The target is the rRNA maturation RNase YbeY from endosymbiont GvMRE of Glomus versiforme.

Target sequence: MAIKLKNKLKKTAQLVEKNANLDQKRNWFLNLILIDEKESQELNKQYRQKNYPADVLTFPFAYLYHENIDNCEDLGDIFVCYPLVKNHIQEFQTSFDEEICLIFTHGMLHLLGYNHQKEDEKKIMFDLQDKTLAKINWEYS

Starting minibinder sequence: MKDSYLIINISRIRNSDGSTEIELNIFEFSKKDGKVSLISPPPFLRILLKKGSIDDKFKIFKTLEEAIEYLKSQ

A model of the two together, with the target as the first chain:
Amino acid sequence: MAIKLKNKLKKTAQLVEKNANLDQKRNWFLNLILIDEKESQELNKQYRQKNYPADVLTFPFAYLYHENIDNCEDLGDIFVCYPLVKNHIQEFQTSFDEEICLIFTHGMLHLLGYNHQKEDEKKIMFDLQDKTLAKINWEYS
Amino acid sequence: MKDSYLIINISRIRNSDGSTEIELNIFEFSKKDGKVSLISPPPFLRILLKKGSIDDKFKIFKTLEEAIEYLKSQ
């Protein structure tokens, strides 16, 4: 992975922490997992009863983990379907860094308990996404 | 990612001096080699293991250092 994307993901996580008021003295971890279309479809079918791949699937800690790990909170996992991200980049003329940081922001907010099923919840979550992404410097080289 | 999983672990950690930082570590796990090292089984692997399709392909480690040392010994 390019060093500049690594720094953008670190910055994104810091901004999500700040914007979602996550206690910064708290240790936590999460996994961002890149998978193919077949794996995404299998996960989406098993857990969402949908027979097509999803661009992002999130699995918060409450479903998956019951043990303490050295005072470190497992937030959960974010699965990203890389081929769908690649197609989106080509279709909308964006960059991989922009798309992966958007997906990561969206997924991390889901892990923290945000959702977008109701209109008021949607506004809160998307405002946090916009605030986070507006602070990331996309001008690199 | 056809032949492997790419896992990006992102953590808020505490250093010995009391400061905190975000650490990012990247792992690539081969789907075909039959030997995969993991640091605390991620939920997606628990999902796949419940399906019974890959349970003998993975070796689980508690720390990143143990996983790296195992891979170097192969």
């Amino acid at each position: 992975m390019a060093i500049k994307l690594k720094n953008k993901l670190k910055k994104t996580a810091q901004l999500v922490e700040k914007n979602a008021n996550l206690d910064q003295k708290r240790n936590w971890f999460l996994n961002l997992i890149l998978i193919d279309e077949k794996e995404s479809q299998e996960l989406n079918k098993q857990y969402r009863q949908k027979n097509y791949p999803a661009d992002v699937l999130t699995f918060p800690f409450a479903y998956l983990y019951h043990e303490n790990i050295d005072n470190c909170e497992d937030l959960g996992d974010i699965f990203v379907c890389y081929p769908l991200v690649k197609n989106h980049i080509q279709e909308f003329q964006t960059s991989f860094d922009e798309e992966i940081c958007l997906i990561f922001t969206h997924g991390m907010l889901h892990l923290l308990g945000y959702n977008h099923q109701k209109e008021d919840e949607k506004k809160i979550m998307f405002d946090l996404q916009d605030k986070t992404l507006a602070k990331i410097n996309w001008e690199y080289s | 990612m056809k032949d492997s999983y790419l896992i990006i672990n992102i953590s808020r950690i505490r250093n010995s001096d009391g400061s905190t930082e975000i650490e990012l570590n990247i792992f690539e796990f081969s789907k075909k080699d039959g030997k995969v090292s993991l640091i605390s089984p991620p939920p997606f692997l628990r999902i796949l293991l419940k399906k019974g399709s890959i349970d003998d392909k993975f070796k689980i480690f508690k720390t990143l250092e143990e996983a790296i040392e195992y891979l170097k010994s192969q």

All structures and binding effects described here are computed predictions, not measurements.

The binder's Leu24 rests against target Lys6, Leu9 and Lys10, while its Ser40 makes no lasting contact. Which is predicted to bind more strongly, p.Leu24Gln + p.Ser40Ile or the parent sequence (the best design so far, here the starting one)?

Result: Neither; they look equivalent, and the parent stays. Gln24 hydrogen-bonds to the backbone of target Lys6 but gives up Leu9 and Lys10, and Ile40 stays out of contact. The polar bond may offset the lost packing.

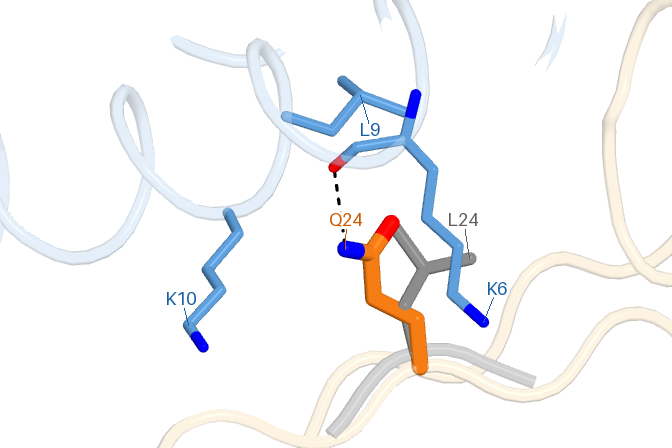
The p.Leu24Gln site with target Lys6, Leu9 and Lys10; in close-ups the old side chain is gray, the new one orange and target residues blue. The close-ups each come from a single predicted structure, whose polar contacts are dashed; the description keeps to bonds found in a majority of the models.

Binder Ile22 lies against target Lys10, Ala13 and Gln14, on the same helix that binder Leu24 touches. Is p.Ile22Val + p.Leu24Met modelled as a stronger binder than the parent, or a weaker one?

Result: Neither; it is predicted to bind equivalently. The shorter Val22 loses target Ala13, while Met24 keeps all of leucine's contacts. This patch seems to tolerate modest changes in nonpolar shape.

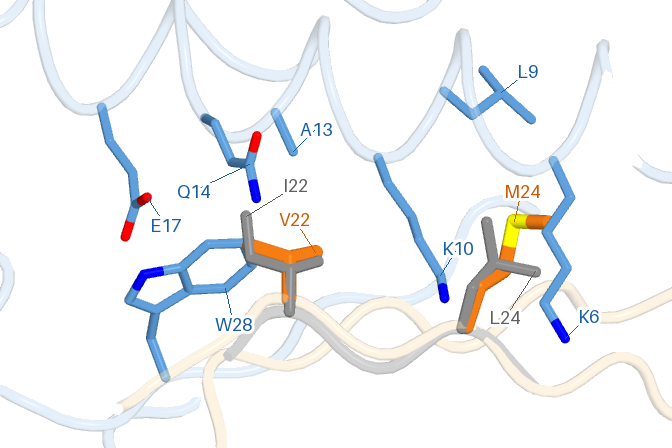
The p.Ile22Val and p.Leu24Met sites with target residues including Lys6, Leu9, Lys10, Ala13 and Gln14.

In the binder's first strand, Asn9 hydrogen-bonds to target Asn31 and the Leu30 backbone. Binder Ile10 pairs with that backbone and nestles against target Trp28, Leu30 and Phe104. Could p.Asn9Met + p.Ile10Gln cost the binder some of its predicted grip?

Result: Yes, the predicted grip loosens greatly, and no reliable bound arrangement emerges. Methionine cannot reproduce asparagine's side-chain hydrogen bonds, and glutamine brings an amide to a hydrophobic patch. Either could be responsible.

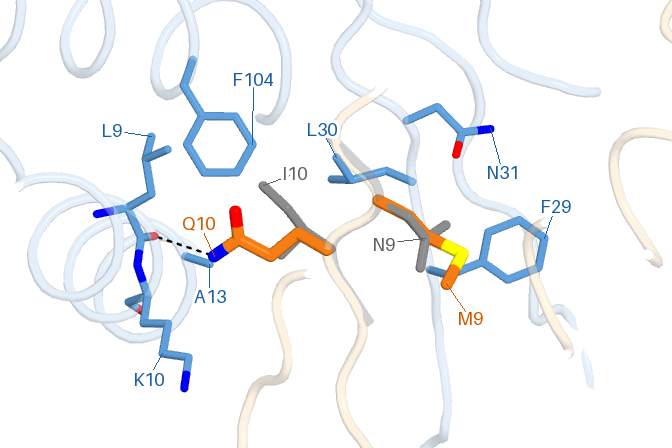
The p.Asn9Met and p.Ile10Gln sites with target residues including Leu30, Asn31 and Phe104.

Binder Ile8 meets target Leu32 through both backbone hydrogen bonding and packing, in line with binder Ile10 on Leu30. Does p.Ile8Glu + p.Ile10Asn compromise modelled recognition of the target?

Result: Yes, predicted recognition suffers badly, and the binder cannot be placed with confidence. Burying a charge and an amide among nonpolar side chains would strip them of water with little in return, which probably destabilizes the strand pairing.

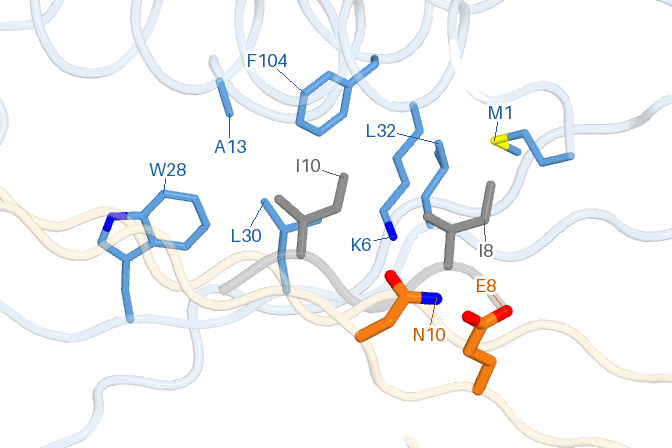
The p.Ile8Glu and p.Ile10Asn sites, laid onto the parent's pose, with target residues including Trp28, Leu30, Leu32 and Phe104.

Binder Ile7 sits on target Asn31 and Ile33, and the binder's loop residue Phe44 leans on target Phe79. How does p.Ile7Leu + p.Phe44Asn rank against the parent in predicted binding?

Result: They look equivalent. Leu7 keeps the same partners, as suits a similarly sized hydrophobic residue. Asn44 trades the aromatic contact for a hydrogen bond to target Asp74, suggesting that the ring is dispensable.

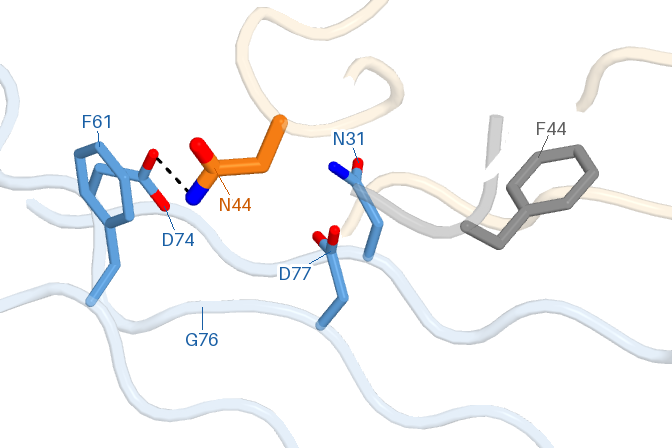
The p.Phe44Asn site, with the old binder laid onto the new pose, among target residues including Phe61, Asp74 and Asp77.

The parent still has Phe44 on target Phe79, and its Arg46 has no regular partner. Which better describes p.Phe44Trp + p.Arg46His, a stronger predicted binder or a weaker one?

Result: Neither; predicted binding is about the same. Trp44 finds no stable contact, and His46 only brushes target Phe29, Asn31, Phe61 and Asp74. Binder Glu65 reaches target Met1 but also nears the like-charged Asp97. These small gains and losses may cancel.

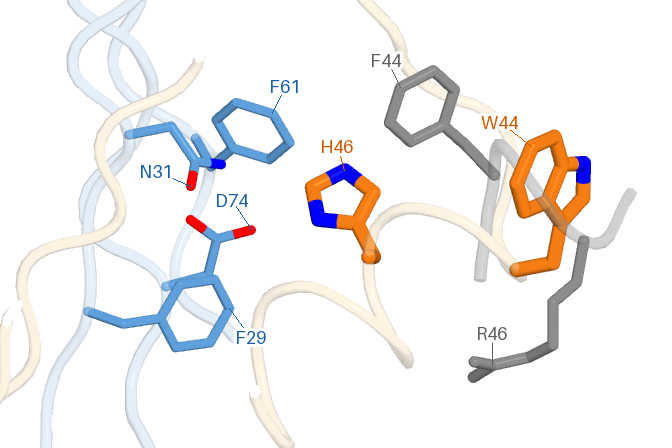
The p.Phe44Trp and p.Arg46His sites, with the old binder laid onto the new pose, and target Phe29, Asn31, Phe61 and Asp74.

Binder Tyr5 lies against target Ile35 and Glu39 and hydrogen-bonds to the latter, while binder Phe44 touches target Phe79. Could p.Tyr5Pro + p.Phe44Leu loosen the modelled grip?

Result: Yes, it is predicted to loosen. Pro5 merely grazes target Leu34, Leu44 has no lasting partner, and binder Met1 leaves Leu34. Since other replacements of Phe44 are tolerated, the likelier cause is proline, which removes tyrosine's contacts and fits strands poorly.

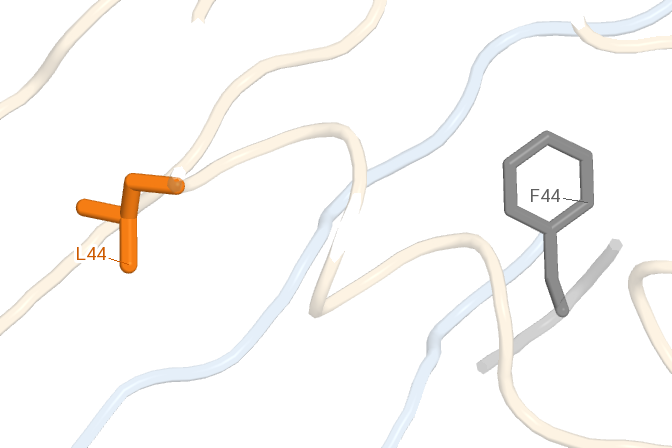
The p.Phe44Leu site, with the old binder laid onto the new pose and no target residue near enough to draw.

Binder Ile10 fills the patch formed by target Trp28, Leu30 and Phe104, whereas binder Ile47 has no consistent contact. Does p.Ile10Ser + p.Ile47Lys compromise predicted recognition?

Result: Yes, predicted recognition is compromised, and the docking becomes uncertain. Serine is probably too small and polar for this patch. Every polar replacement of Ile10 accompanies a loss, although none is tested alone.

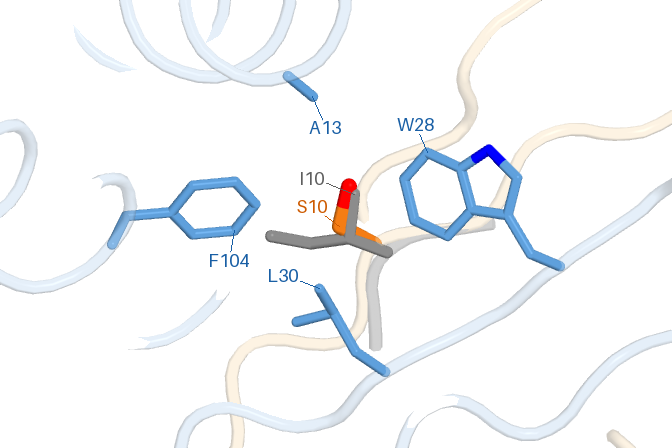
The p.Ile10Ser site with target Ala13, Trp28, Leu30 and Phe104.

Binder Arg12 forms a salt bridge with target Glu17 and meets Trp28 through packing and backbone pairing; binder Ile7 covers target Asn31 and Ile33. Which is expected to bind more strongly, p.Ile7Leu + p.Arg12Gln or the parent?

Result: Neither; they appear level. Leu7 keeps its partners, and Gln12 holds on to Trp28 while hydrogen-bonding to Glu17. As the binder shifts, its Ser11 leaves target Phe29 and its Arg14 bonds to the backbone of target Gln24. A neutral donor apparently suffices at position 12.

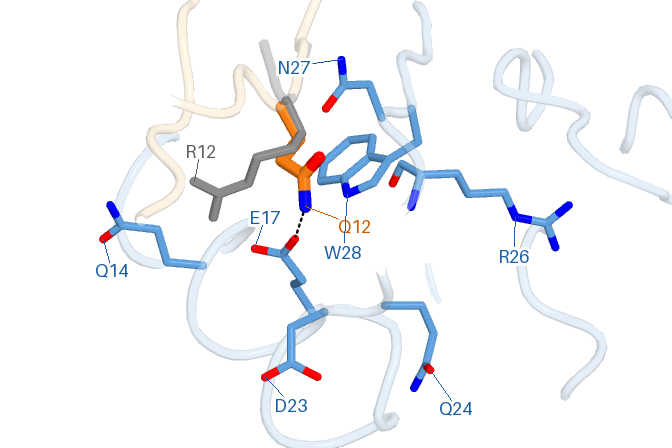
The p.Arg12Gln site with target residues including Glu17, Gln24 and Trp28.

Binder Leu24, in the second strand, touches target Lys6, Leu9 and Lys10 and makes a backbone hydrogen bond to Lys6. Binder Ile54 has no steady partner. Is p.Leu24Val + p.Ile54Lys a stronger or a weaker binder in the model?

Result: A stronger predicted binder, and both replacements enter the parent sequence. Val24 keeps the packing without the hydrogen bond, and Lys54 makes no lasting contact. Binder Ile10 gains target Leu9, and binder Ile22 exchanges target Gln14 for Trp28. Compact, strand-favoring valine may seat the hydrophobic face better, but lysine's share is unknown.

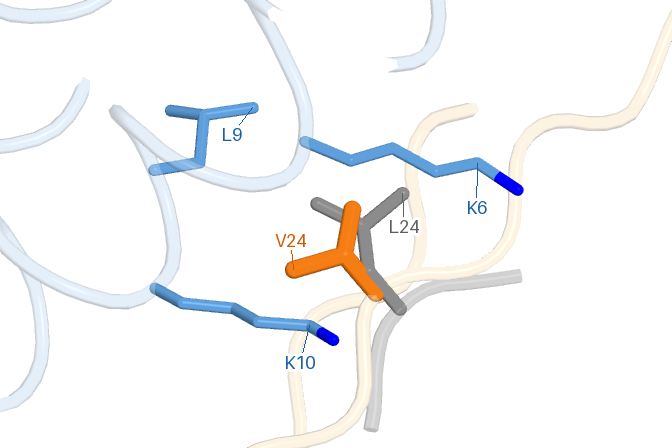
The p.Leu24Val site with target Lys6, Leu9 and Lys10.

In the new parent, Ile26 touches target Lys6, and the binder's Lys50 has no regular contact. Could p.Ile26Phe + p.Lys50Met cost some predicted grip?

Result: No, the modelled grip stays about as before. The binder shifts, Phe26 reaches target Leu5 as well as Lys6, and Met50 skims target Glu39. There seems to be room for a ring here, but little reward.

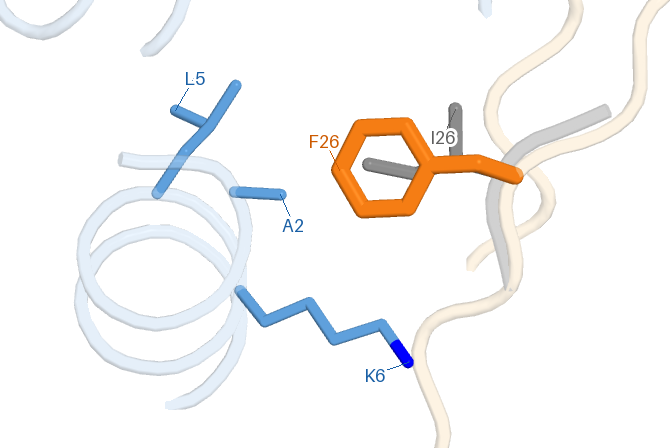
The p.Ile26Phe site with target Ala2, Leu5 and Lys6.

In a binder loop, Leu45 only grazes target Ile33, and Ile47 has no lasting partner. Does p.Leu45Gly + p.Ile47Pro compromise modelled recognition?

Result: No, predicted recognition improves greatly, and this variant becomes the parent sequence. Neither new residue holds a target contact. Instead the binder repositions, and its helix engages: Ile68 settles on target Ile33 and Phe79, and Lys72 on target Phe29. Flexible glycine and rigid proline may together reshape the loop so that the helix can cover this hydrophobic surface.

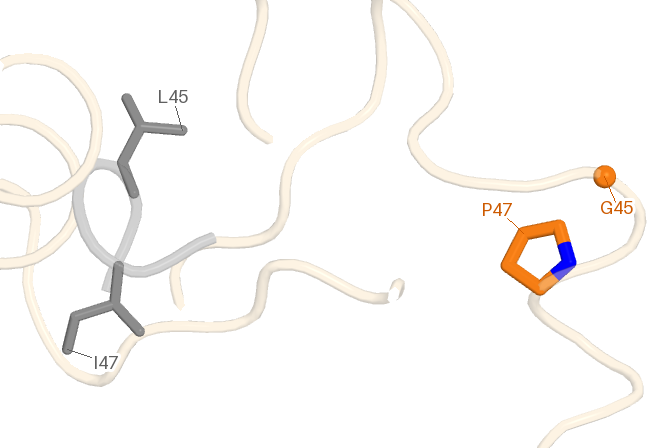
The p.Leu45Gly and p.Ile47Pro sites, with the old binder laid onto the new pose and no target residue near enough to draw.

Binder Tyr5 still rests on target Ile35 and hydrogen-bonds to Glu39, while binder Phe29 has no consistent contact. How does p.Tyr5Phe + p.Phe29Tyr rank against the parent in computed binding?

Result: The parent is predicted to bind more strongly. Phe5 keeps the packing but loses the hydrogen bond, and Tyr29 gains no partner. New contacts from binder Val24, Ser40 and Pro41 to target Lys6 do not compensate. The missing hydroxyl is a plausible cause, though it is not isolated.

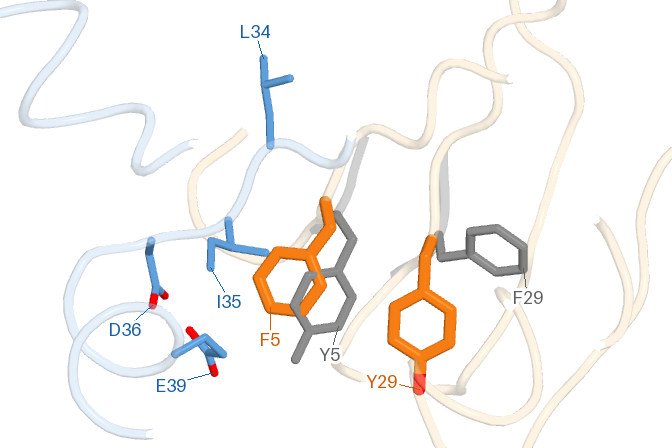
The p.Tyr5Phe and p.Phe29Tyr replacements, shown with target Leu34, Ile35, Asp36 and Glu39.

Binder Ile13, in the first strand, makes only glancing contact with target Asn27, and binder Lys50 has no steady partner. Which describes p.Ile13Val + p.Lys50Trp, a stronger predicted binder or a weaker one?

Result: A much weaker one, by prediction. Val13 still grazes Asn27, Trp50 finds no partner, and binder Lys72 stops packing against target Asp74. These contacts do not explain so large a loss.

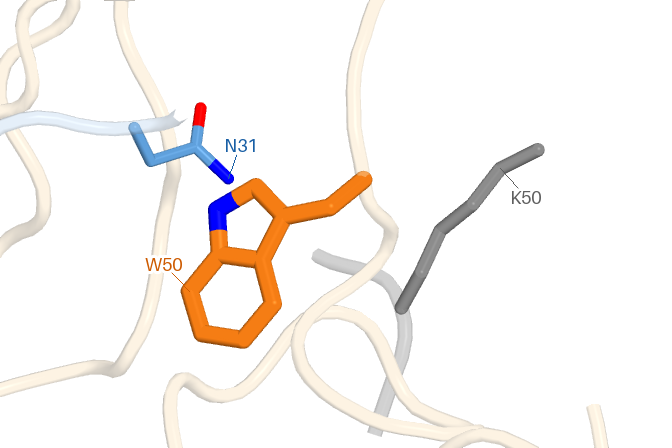
The p.Lys50Trp site, with the old binder laid onto the new pose, and target Asn31.

Binder Leu6 packs against target Leu34 and pairs with its backbone, next to binder Tyr5 on target Ile35 and Glu39. Could p.Tyr5Phe + p.Leu6Glu weaken the predicted hold?

Result: Yes, the predicted hold weakens. Glu6 preserves the backbone pairing but touches target Met1 in place of Leu34, and Phe5 loses tyrosine's partners, only brushing Leu34. A carboxylate probably suits that leucine poorly, and the bond to Glu39 is again absent.

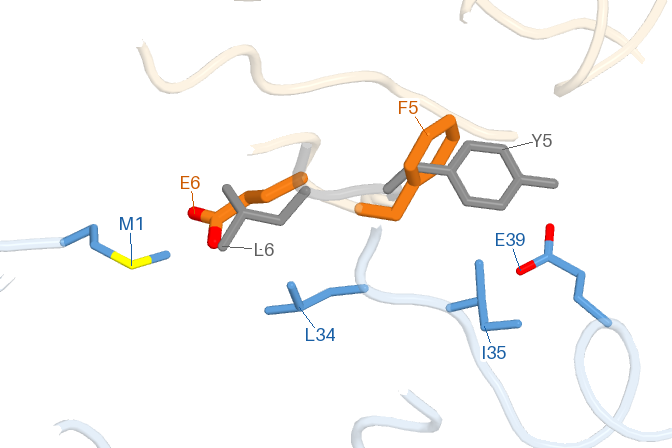
The p.Tyr5Phe and p.Leu6Glu sites with target Met1, Leu34, Ile35 and Glu39.

The binder's loop residues Pro41 and Lys50 both lack lasting target contacts. Does p.Pro41Ala + p.Lys50Trp compromise computed recognition?

Result: Yes, predicted recognition is compromised. Neither new residue engages the target, so contacts offer no explanation. Losing proline's rigidity or adding a bulky ring might disturb the loop, and Trp50 also appears in an earlier weakened variant.

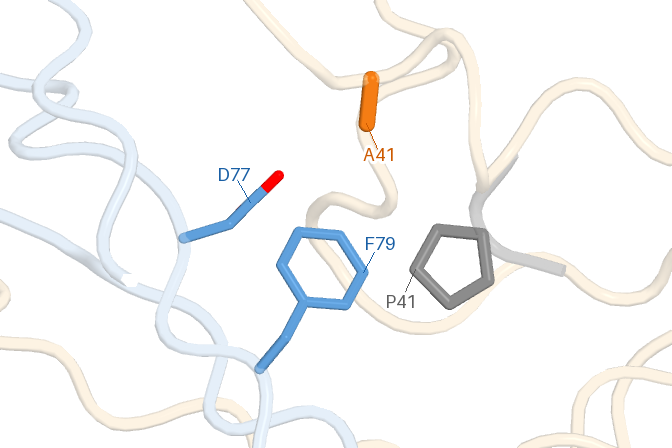
The p.Pro41Ala site, with the old binder laid onto the new pose, and target Asp77 and Phe79.

Binder Ile13 lightly touches target Asn27, and binder Lys51 has no regular partner. Which is predicted to bind more strongly, p.Ile13Val + p.Lys51Leu or the parent?

Result: The parent, by a wide predicted margin. Val13 keeps its slight contact, while Leu51 lands on target Ile33 and Phe79. The binder shifts, its Ile68 loses those same residues, and its Lys72 leaves target Phe29. Leucine may displace the helix, although Val13, common to this step and another large loss, may also contribute.

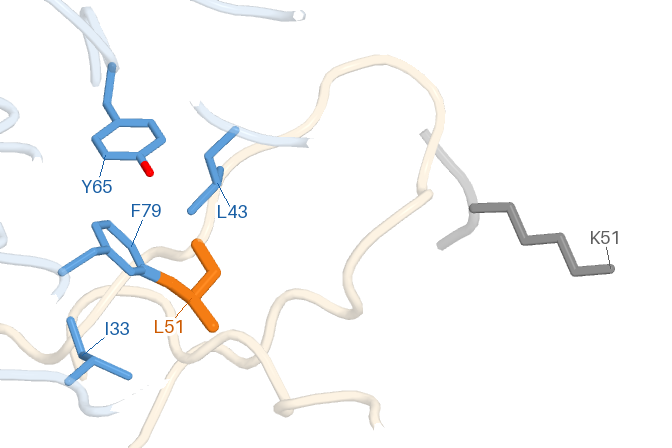
The p.Lys51Leu site, with the old binder laid onto the new pose, and target Ile33, Leu43, Tyr65 and Phe79.

The best design overall carries p.Leu24Val + p.Leu45Gly + p.Ile47Pro + p.Ile54Lys. It is predicted to bind far better than the starting design, with a confidently modelled interface.

Final sequence: MKDSYLIINISRIRNSDGSTEIEVNIFEFSKKDGKVSLISPPPFGRPLLKKGSKDDKFKIFKTLEEAIEYLKSQ

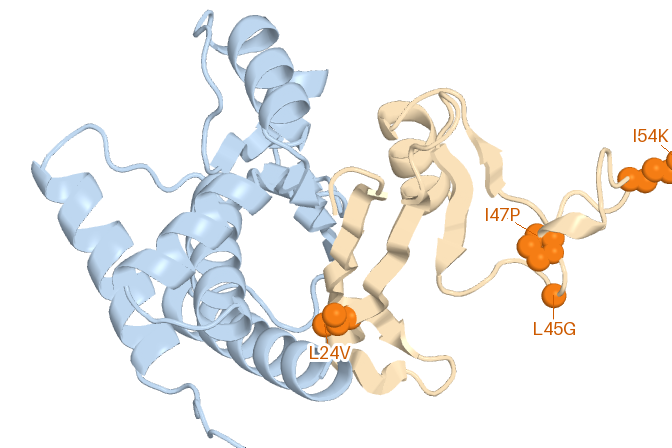
The whole final complex, with the target pale blue, the binder pale orange and side chains that differ from the start as orange spheres.

The predictions favor a binder strand paired with the target's strand from Trp28 to Leu34, with hydrophobic side chains at binder positions 6, 8 and 10 covering target Leu34, Leu32, Leu30, Trp28 and Phe104. Position 7 accepts isoleucine or leucine. The favored polar contacts run from binder Tyr5 to target Glu39, Asn9 to target Asn31, and arginine or glutamine at 12 to target Glu17. Binder Lys31 also keeps its salt bridges to target Asp36 and Glu39.

On one flank, the best design sets Ile22, Val24 and Ile26 against the target's first helix, where some variation is tolerated. On the other, the predictions favor Gly45 with Pro47 and a docked binder helix, whose Leu64 covers target Ile33, Ile68 covers Ile33 and Phe79, and Lys72 lies on Phe29 while forming salt bridges with Asp74 and Asp77.

The predictions disfavor variants with polar residues at binder positions 6, 8 or 10, proline or phenylalanine at 5, valine at 13, tryptophan at 50, or a leucine at 51 that may compete with the helix. Because every step pairs replacements, these single-position preferences remain inferences.